An arginine set between two aspartates on one helix is the most distinctive residue of this site, which lies on a DUF6457 domain-containing protein from Actinomycetes. The binder was an antibody Fv, numbered here sequentially along each chain.

Target: MSELDRWVAAASAELGVPREDVAVTTVLDMARDVAHSVVRPGAPVTAYLMGLAVGRGADLTEVAERVTAMALSWTPATEQA

Starting Fv: VH: QVQLKQSDAELVKPGASVKISCKASGYNFTVYLMHWVKQKPEQGLDWIGYIIPQYDNTKYNEKFKDKVTLTADKSSSTASMHLNSLTSEDSAVYFCKRGRPKNEYWGQGTTLTVSS VL: DILMTQSHKFMSTSVGDRVSITCKASQDVDYALAWYQQKPGRSPKVLIYSISKRKTGVPDRFTGSGSGTDFTLTISNVQSEDLTDYFCQQSEDIPITFGVGTKLELK

Here is the predicted structure of the unmutated complex.
């Protein structure tokens, strides 16, 4: 078992979030796309934004796909010049 | 509930063009990437590319860039793959698929036969 | 392009056995490794994603392991319905690439 799995189990327990609700792979996939296509600090910020949206009732899978689609279509400022 | 229904098998002559369609239902078509994959008998799978219907954005595997054009019609929730200048090397089963392995769905496949 | 190599195109086994199918990537694919099963005439079916996470509904006799560039799909207690094709896929970088597959056959 990975250190990430151990950490998520511990952190989810501390925060009172069921471990099965923590969609690690979905978040990692989105974070990679944002980091590569937009900017690296965008990954943790966007993961937080997704958490807020889900907390307000959005479907996690759909939110992740919307963010991914947006990130993959993003034009970095250096290429807009 | 999520379903990807692909168009029927095609038998075509070399040099022709063909369109293979993939009609989606049971989810929000516009925000999910639609991927296309080619499978030749005994040669494995080749990723062709994807389209993002919401932004009409495409990305192609370089080996298919001049062969394939991907489109999406949001009003009918249908993704399409256009293949041009067909040769026997294009004979294969073509799949559309939505999403990443955790939450992916595949079409049933469309067999394309290019017969000289 | 990241090359995915499955060193054995065919592997022979018996019902009840334990078999391991290997996949090697030409460069680090991080966690973005999946295993698929495909029966003749059917669409591929994901068994394992993120190296070791079993897709819902996949029997626990299927396990994935490995890291970096070296990955293994292990089938314990092989069943007759498991005698089919298996291939790996990386999605760390585009183009997405697949192993050519390993056909599991009855010994």
């Amino acid at each position: 078992m990975s250190e990430l799995d151990r950490w998520v189990a511990a952190a989810s327990a501390e925060l009172g979030v069921p471990r099965e609700d923590v969609a690690v792979t979905t978040v990692l996939d989105m974070a990679r796309d944002v980091a590569h296509s937009v900017v690296r600090p965008g990954a943790p910020v966007t993961a937080y934004l997704m958490g807020l949206a889900v907390g307000r009732g959005a479907d996690l899978t759909e939110v992740a796909e919307r963010v991914t689609a947006m990130a993959l279509s993003w034009t970095p400022a250096t290429e807009q010049a | 509930q999520v379903q990807l229904k692909q168009s029927d098998a095609e038998l075509v002559k070399p040099g022709a063009s063909v369109k293979i369609s993939c009609k989606a239902s049971g989810y929000n078509f516009t925000v999910y990437l639609m991927h296309w994959v080619k499978q030749k008998p005994e040669q494995g799978l080749d990723w062709i590319g994807y389209i993002i219907p919401q932004y009409d954005n495409t990305k192609y595997n370089e080996k298919f860039k001049d062969k394939v054009t991907l489109t999406a019609d949001k009003s009918s929730s249908t993704a399409s793959m256009h293949l041009n200048s067909l040769t026997s090397e294009d004979s294969a089963v073509y799949f559309c698929k939505r999403g990443r392995p955790k939450n992916e769905y595949w079409g049933q496949g469309t067999t394309l036969t290019v017969s000289s | 392009d990241i090359l995915m190599t499955q060193s054995h195109k065919f592997m022979s086994t018996s019902v009840g056995d334990r078999v391991s199918i290997t996949c090697k990537a030409s460069q680090d694919v991080d966690y973005a490794l999946a295993w698929y099963q495909q029966k003749p005439g059917r669409s591929p079916k994901v068994l394992i994603y993120s190296i070791s996470k079993r897709k819902t509904g996949v029997p626990d006799r299927f396990t994935g392991s490995g890291s970096g560039t070296d990955f293994t799909l292990t089938i314990s207690n092989v069943q007759s319905e498991d005698l089919t094709d298996y291939f790996c896929q990386q999605s760390e970088d585009i183009p997405i690439t697949f192993g050519v597959g390993t056909k599991l056959e009855l010994k």

All structures and binding changes came from a computational model's assessment of predicted interfaces, and none was measured.

Initially, the light chain met the target from Thr25 to that arginine, Arg32, while the first two heavy loops covered target Glu62 to Ser73. Each step modified the best design so far, called the reference.

Heavy Arg100 to His and light Ala32 to Tyr came first and were computed to be strongly unfavorable. The model could not place the Fv reliably. Arg100 had formed salt bridges with target Asp29 and Asp33, which a shorter, mostly neutral histidine would struggle to keep. The tyrosine may also have crowded target Arg32.

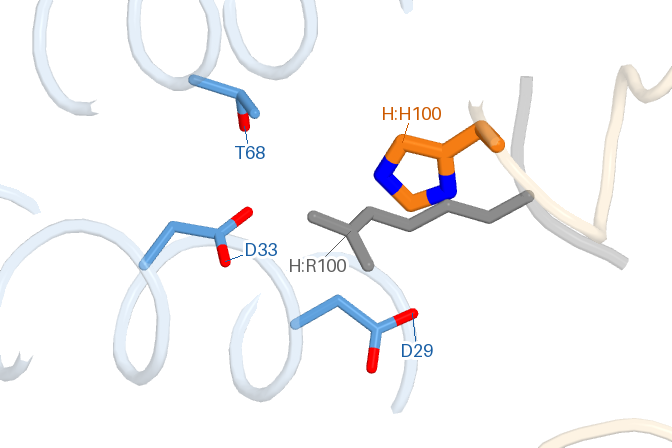
Heavy Arg100 to His near target Asp29, Asp33 and Thr68, with the old side chain gray, the new one orange and the target blue. These views use one predicted model apiece and draw its polar contacts as dashes; the text goes by what most predictions agree on, which may be fewer bonds.

With heavy Leu33 to Glu and Ile52 to Ser, predicted affinity fell sharply. No dependable complex emerged. Both original residues had rested on target Leu72, and Ile52 on target Ala69 too, so polar replacements probably suited this hydrophobic patch poorly.

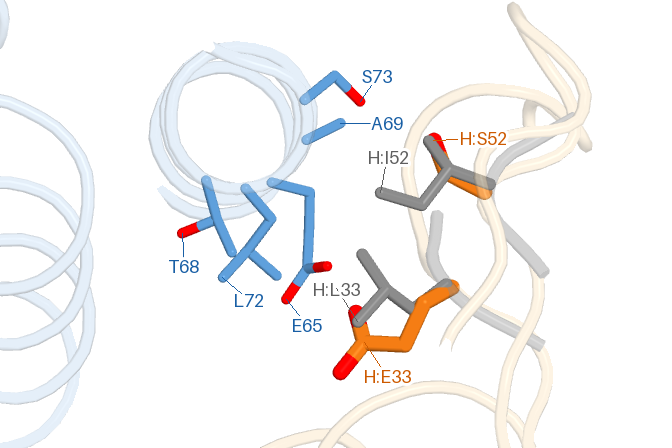
Heavy Leu33 to Glu and Ile52 to Ser, overlaid on the earlier pose, near target Ala69 and Leu72.

Heavy Tyr32 to Lys, Ile52 to Thr and Tyr55 to Lys together underperformed badly in silico. The binding mode became uncertain. Tyr32 had lain against target Glu65, and Tyr55 across target Ala69, Met70 and Ser73. Flexible lysines plausibly could not replace those broad rings.

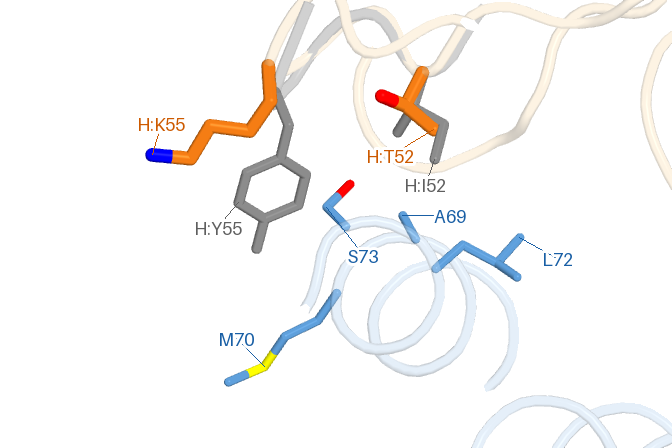
Heavy Tyr55 to Lys and Ile52 to Thr, overlaid on the earlier pose, near target Ala69, Met70 and Leu72.

Heavy Asn57 to His with light Glu92 to Asp was predicted to be neutral. Histidine kept the hydrogen bond to the target Leu72 backbone and still touched target Ser73, though without bonding to it. Aspartate preserved the salt bridge to target Arg32. The starting design remained the reference.

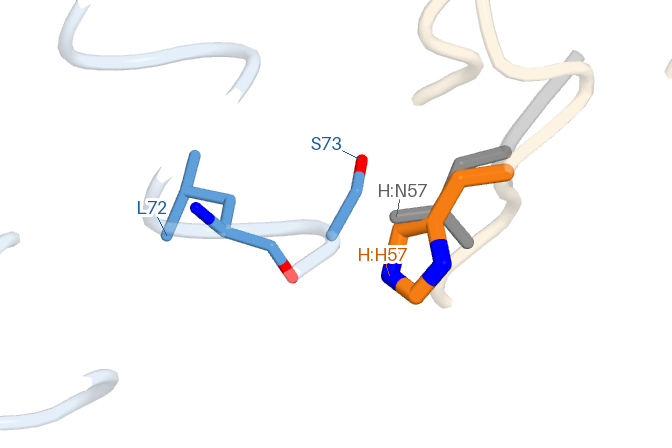
Heavy Asn57 to His beside target Leu72 and Ser73.

Predicted affinity rose with heavy Lys102 to Pro and light Glu92 to Tyr, and both were carried forward. Light position 92 exchanged its salt bridge with target Arg32 for a backbone hydrogen bond, and heavy Arg100 gained a hydrogen bond to target Thr68. Proline, like the lysine, hardly reached the target but may have stiffened the loop.

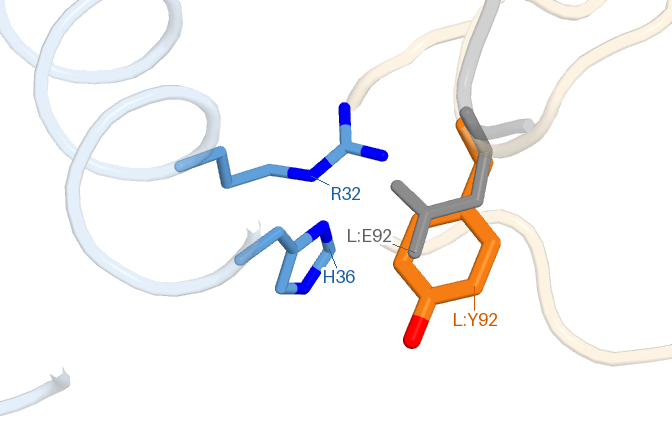
Light Glu92 to Tyr beside target Arg32 and His36.

Heavy Leu33 to Thr plus light Ser91 to Tyr was predicted to be severely deleterious. No trustworthy pose remained. Leu33 had covered target Ala69 and Leu72, and threonine offers less nonpolar surface. Ser91 had bonded to target Arg32 through its backbone, perhaps leaving little room for a ring.

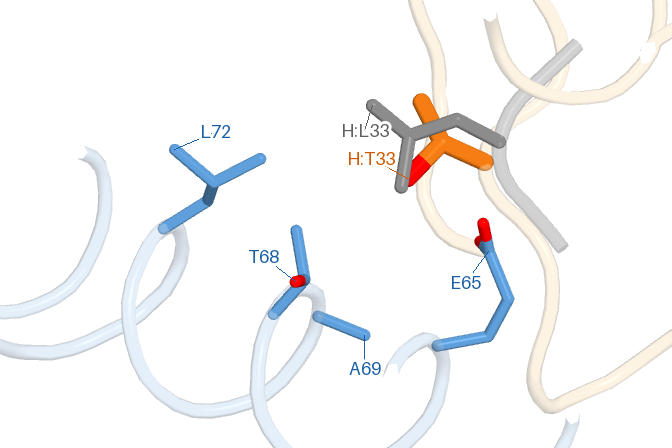
Heavy Leu33 to Thr near target Glu65, Ala69 and Leu72.

Combining heavy Pro102 to Ser, heavy Asn103 to His and light Tyr92 to Glu left predicted affinity about level. The salt bridge to target Arg32 returned, and His103 hydrogen-bonded to target Glu65 where asparagine had bonded to target Thr61. Heavy Arg100 lost its bond to target Thr68, so gains and losses may have cancelled. The reference stood.

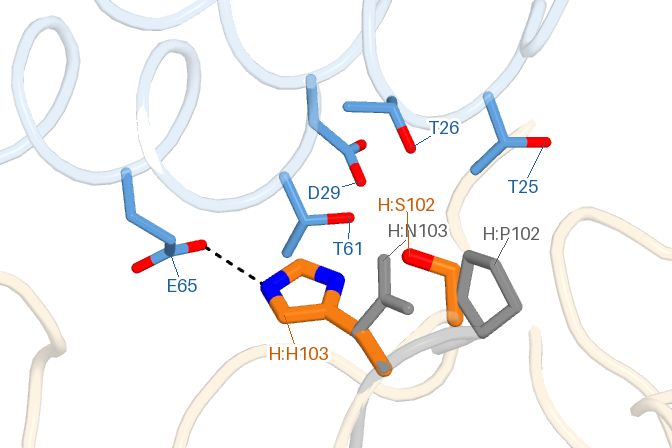
Heavy Asn103 to His and Pro102 to Ser near target Thr26, Thr61 and Glu65.

Heavy Arg100 to Lys and light Tyr49 to Phe were computed to make little difference and were not retained. Lysine kept the salt bridge to target Asp33 but lost the one to Asp29 and the bond to Thr68, suggesting that a long cation was enough. Phenylalanine sat on target Thr25 as tyrosine had.

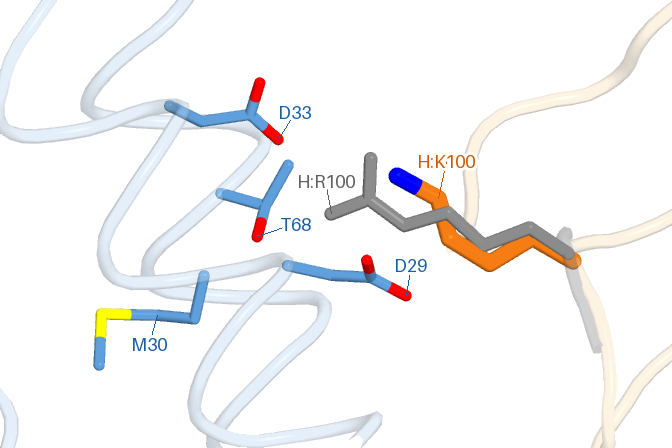
Heavy Arg100 to Lys near target Asp29, Asp33 and Thr68.

Heavy Tyr32 to Arg with light Ser50 to Tyr was computed to be highly unfavorable. The Fv had no credible placement. Tyr32 had leaned on target Thr61 and Glu65, and Ser50 had hydrogen-bonded to target Thr25. Either losing the heavy ring or adding light-chain bulk could explain it.

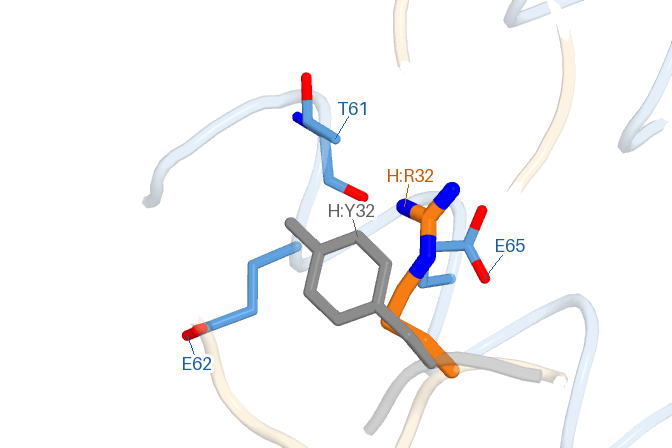
Heavy Tyr32 to Arg, overlaid on the earlier pose, near target Thr61, Glu62 and Glu65.

Predicted affinity dropped steeply after heavy Asn28 to Ala, heavy Tyr55 to Arg and light Asp93 to Leu. The pose was again unresolved. Only Tyr55 had made substantial contact in the reference, so removing its ring from target Ala69, Met70 and Ser73 was the likeliest cause.

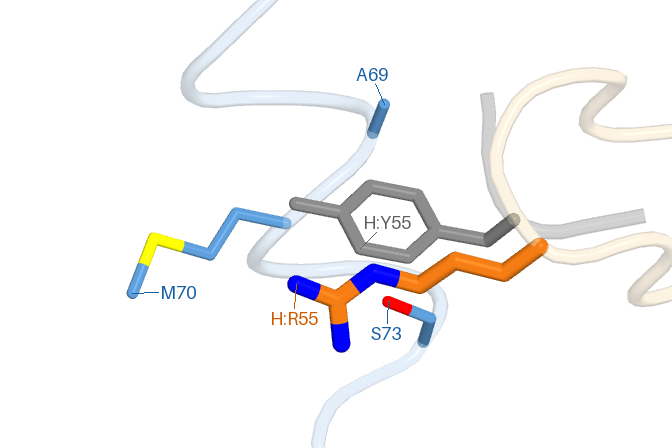
Heavy Tyr55 to Arg near target Ala69, Met70 and Ser73.

Light Tyr49 to Val and Ile96 to Pro outperformed the reference in silico and were adopted. Valine still touched target Thr25, and position 96 made no lasting contact before or after. The heavy chain's contacts shifted, however: Leu33 left target Leu72 and gained a backbone hydrogen bond to target Glu65, while Arg100 bonded to the target Asp29 backbone. Any benefit was probably indirect.

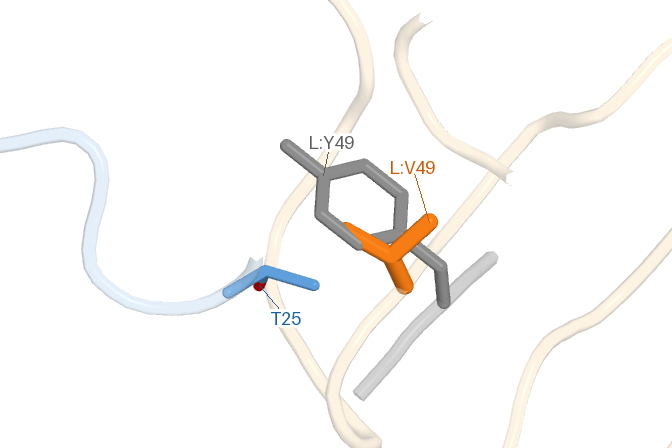
Light Tyr49 to Val beside target Thr25.

Heavy Pro101 to Asn, light Val49 to Tyr and light Ile94 to Glu were predicted to be beneficial, giving a new reference. The contacts did not explain why. The restored tyrosine lay on target Thr25, Asn101 only grazed target Asp29, Glu94 made no stable contact, and light Ser91 lost its bond to target Arg32.

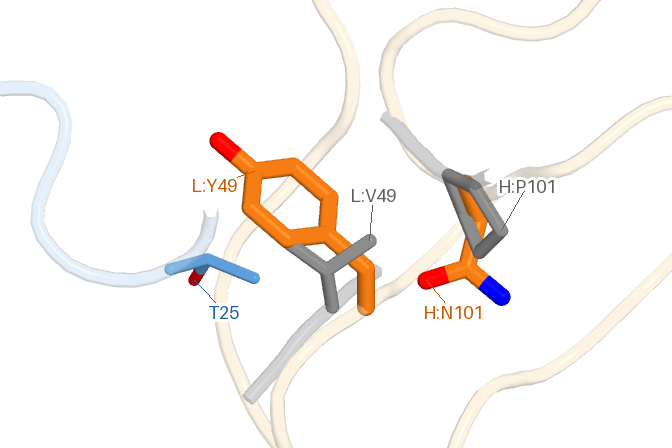
Light Val49 to Tyr and heavy Pro101 to Asn, with target Thr25.

Heavy Tyr32 to Trp, light Lys53 to Tyr and light Tyr92 to Trp were computed to be favorable, and all were kept. Heavy Trp32 stayed on target Glu65 and touched Thr61 in place of Glu62. Tyr53 replaced a salt bridge to target Asp5 with a hydrogen bond and packing. Trp92 kept both the backbone bond and the packing its predecessor had by then with target Arg32. Larger rings may have buried more surface, though no single substitution could be credited.

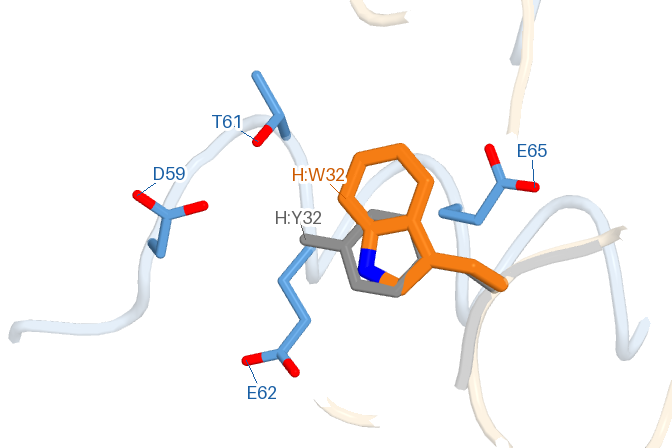
Heavy Tyr32 to Trp near target Thr61, Glu62 and Glu65.

Heavy Tyr50 to Phe, Ile52 to Leu and Asn103 to His proved strongly deleterious in the prediction. No convincing pose survived. Tyr50 had touched target Leu72, Ile52 target Ala69, and Asn103 target Thr26 and Thr61. His103 had been tolerated in an earlier combination, hinting that the lost hydroxyl or altered branching mattered more.

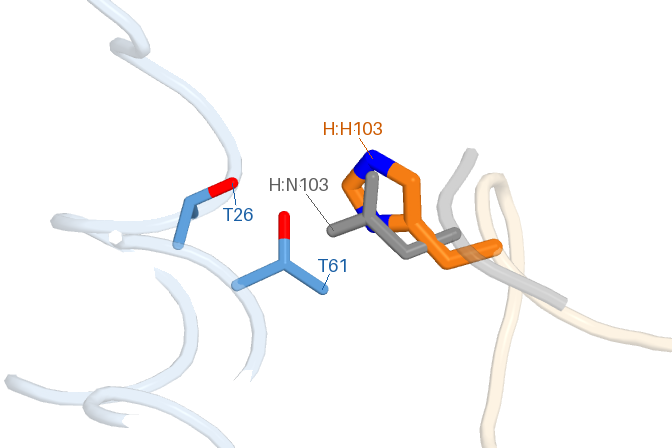
Heavy Asn103 to His near target Thr26 and Thr61.

Heavy Ile52 to Gly, heavy Tyr55 to Ala and light Tyr53 to His underperformed by a wide margin in silico. The shortened heavy residues gave up target Ala69 and Met70 and scarcely reached Ser73, while heavy Leu33 and Asn57 lost hydrogen bonds. His53 still bonded to target Asp5 but no longer packed against it. The lost heavy-chain packing probably dominated.

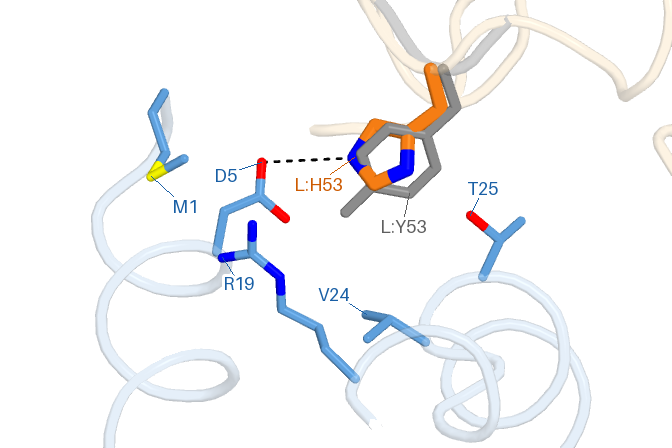
Light Tyr53 to His near target Asp5, Arg19 and Val24.

With heavy Gln54 to Trp and Asn101 to Val, predicted affinity fell. Gln54 had only brushed target Arg66, tryptophan found no steady partner, and valine remained marginal near target Thr25 and Asp29. The contacts offered no clear cause, and the reference was unchanged.

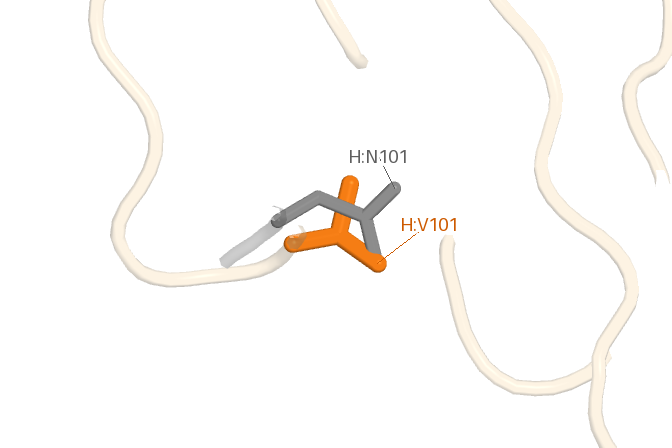
Heavy Asn101 to Val, with no target residue close enough to draw.

The best design overall was therefore the one that introduced the two tryptophans and light Tyr53. It far outperformed the start in silico, with a confidently modelled interface. It carried heavy Trp32, Asn101 and Pro102, and light Tyr53, Trp92, Glu94 and Pro96.

Final Fv: VH: QVQLKQSDAELVKPGASVKISCKASGYNFTVWLMHWVKQKPEQGLDWIGYIIPQYDNTKYNEKFKDKVTLTADKSSSTASMHLNSLTSEDSAVYFCKRGRNPNEYWGQGTTLTVSS VL: DILMTQSHKFMSTSVGDRVSITCKASQDVDYALAWYQQKPGRSPKVLIYSISYRKTGVPDRFTGSGSGTDFTLTISNVQSEDLTDYFCQQSWDEPPTFGVGTKLELK

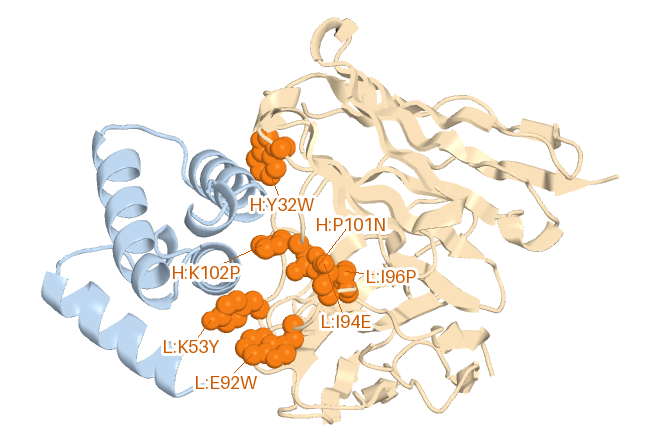
The final complex, with the target pale blue, the binder pale orange and side chains that differ from the start as orange spheres.

The predictions favored hydrophobic cover for target Ala69, Met70 and Leu72, supplied by heavy Leu33, Tyr50, Ile52 and Tyr55, with heavy Asn57 hydrogen-bonding alongside. They also favored a long cation at heavy 100 for target Asp33, and aromatic rings at heavy 32 against target Glu65, light 53 against target Asp5 and light 92 against target Arg32. Light Tyr31 stayed near target Asp29 but was never varied, while light 49 accepted several nonpolar or aromatic side chains.

Because substitutions always came in groups, the cautions rest on combinations. The predictions argued against any tested replacement of heavy Leu33, Ile52 or Tyr55, against cations at heavy 32 despite the nearby glutamates, against histidine at heavy 100, and against tyrosine at the small light positions 32, 50 and 91.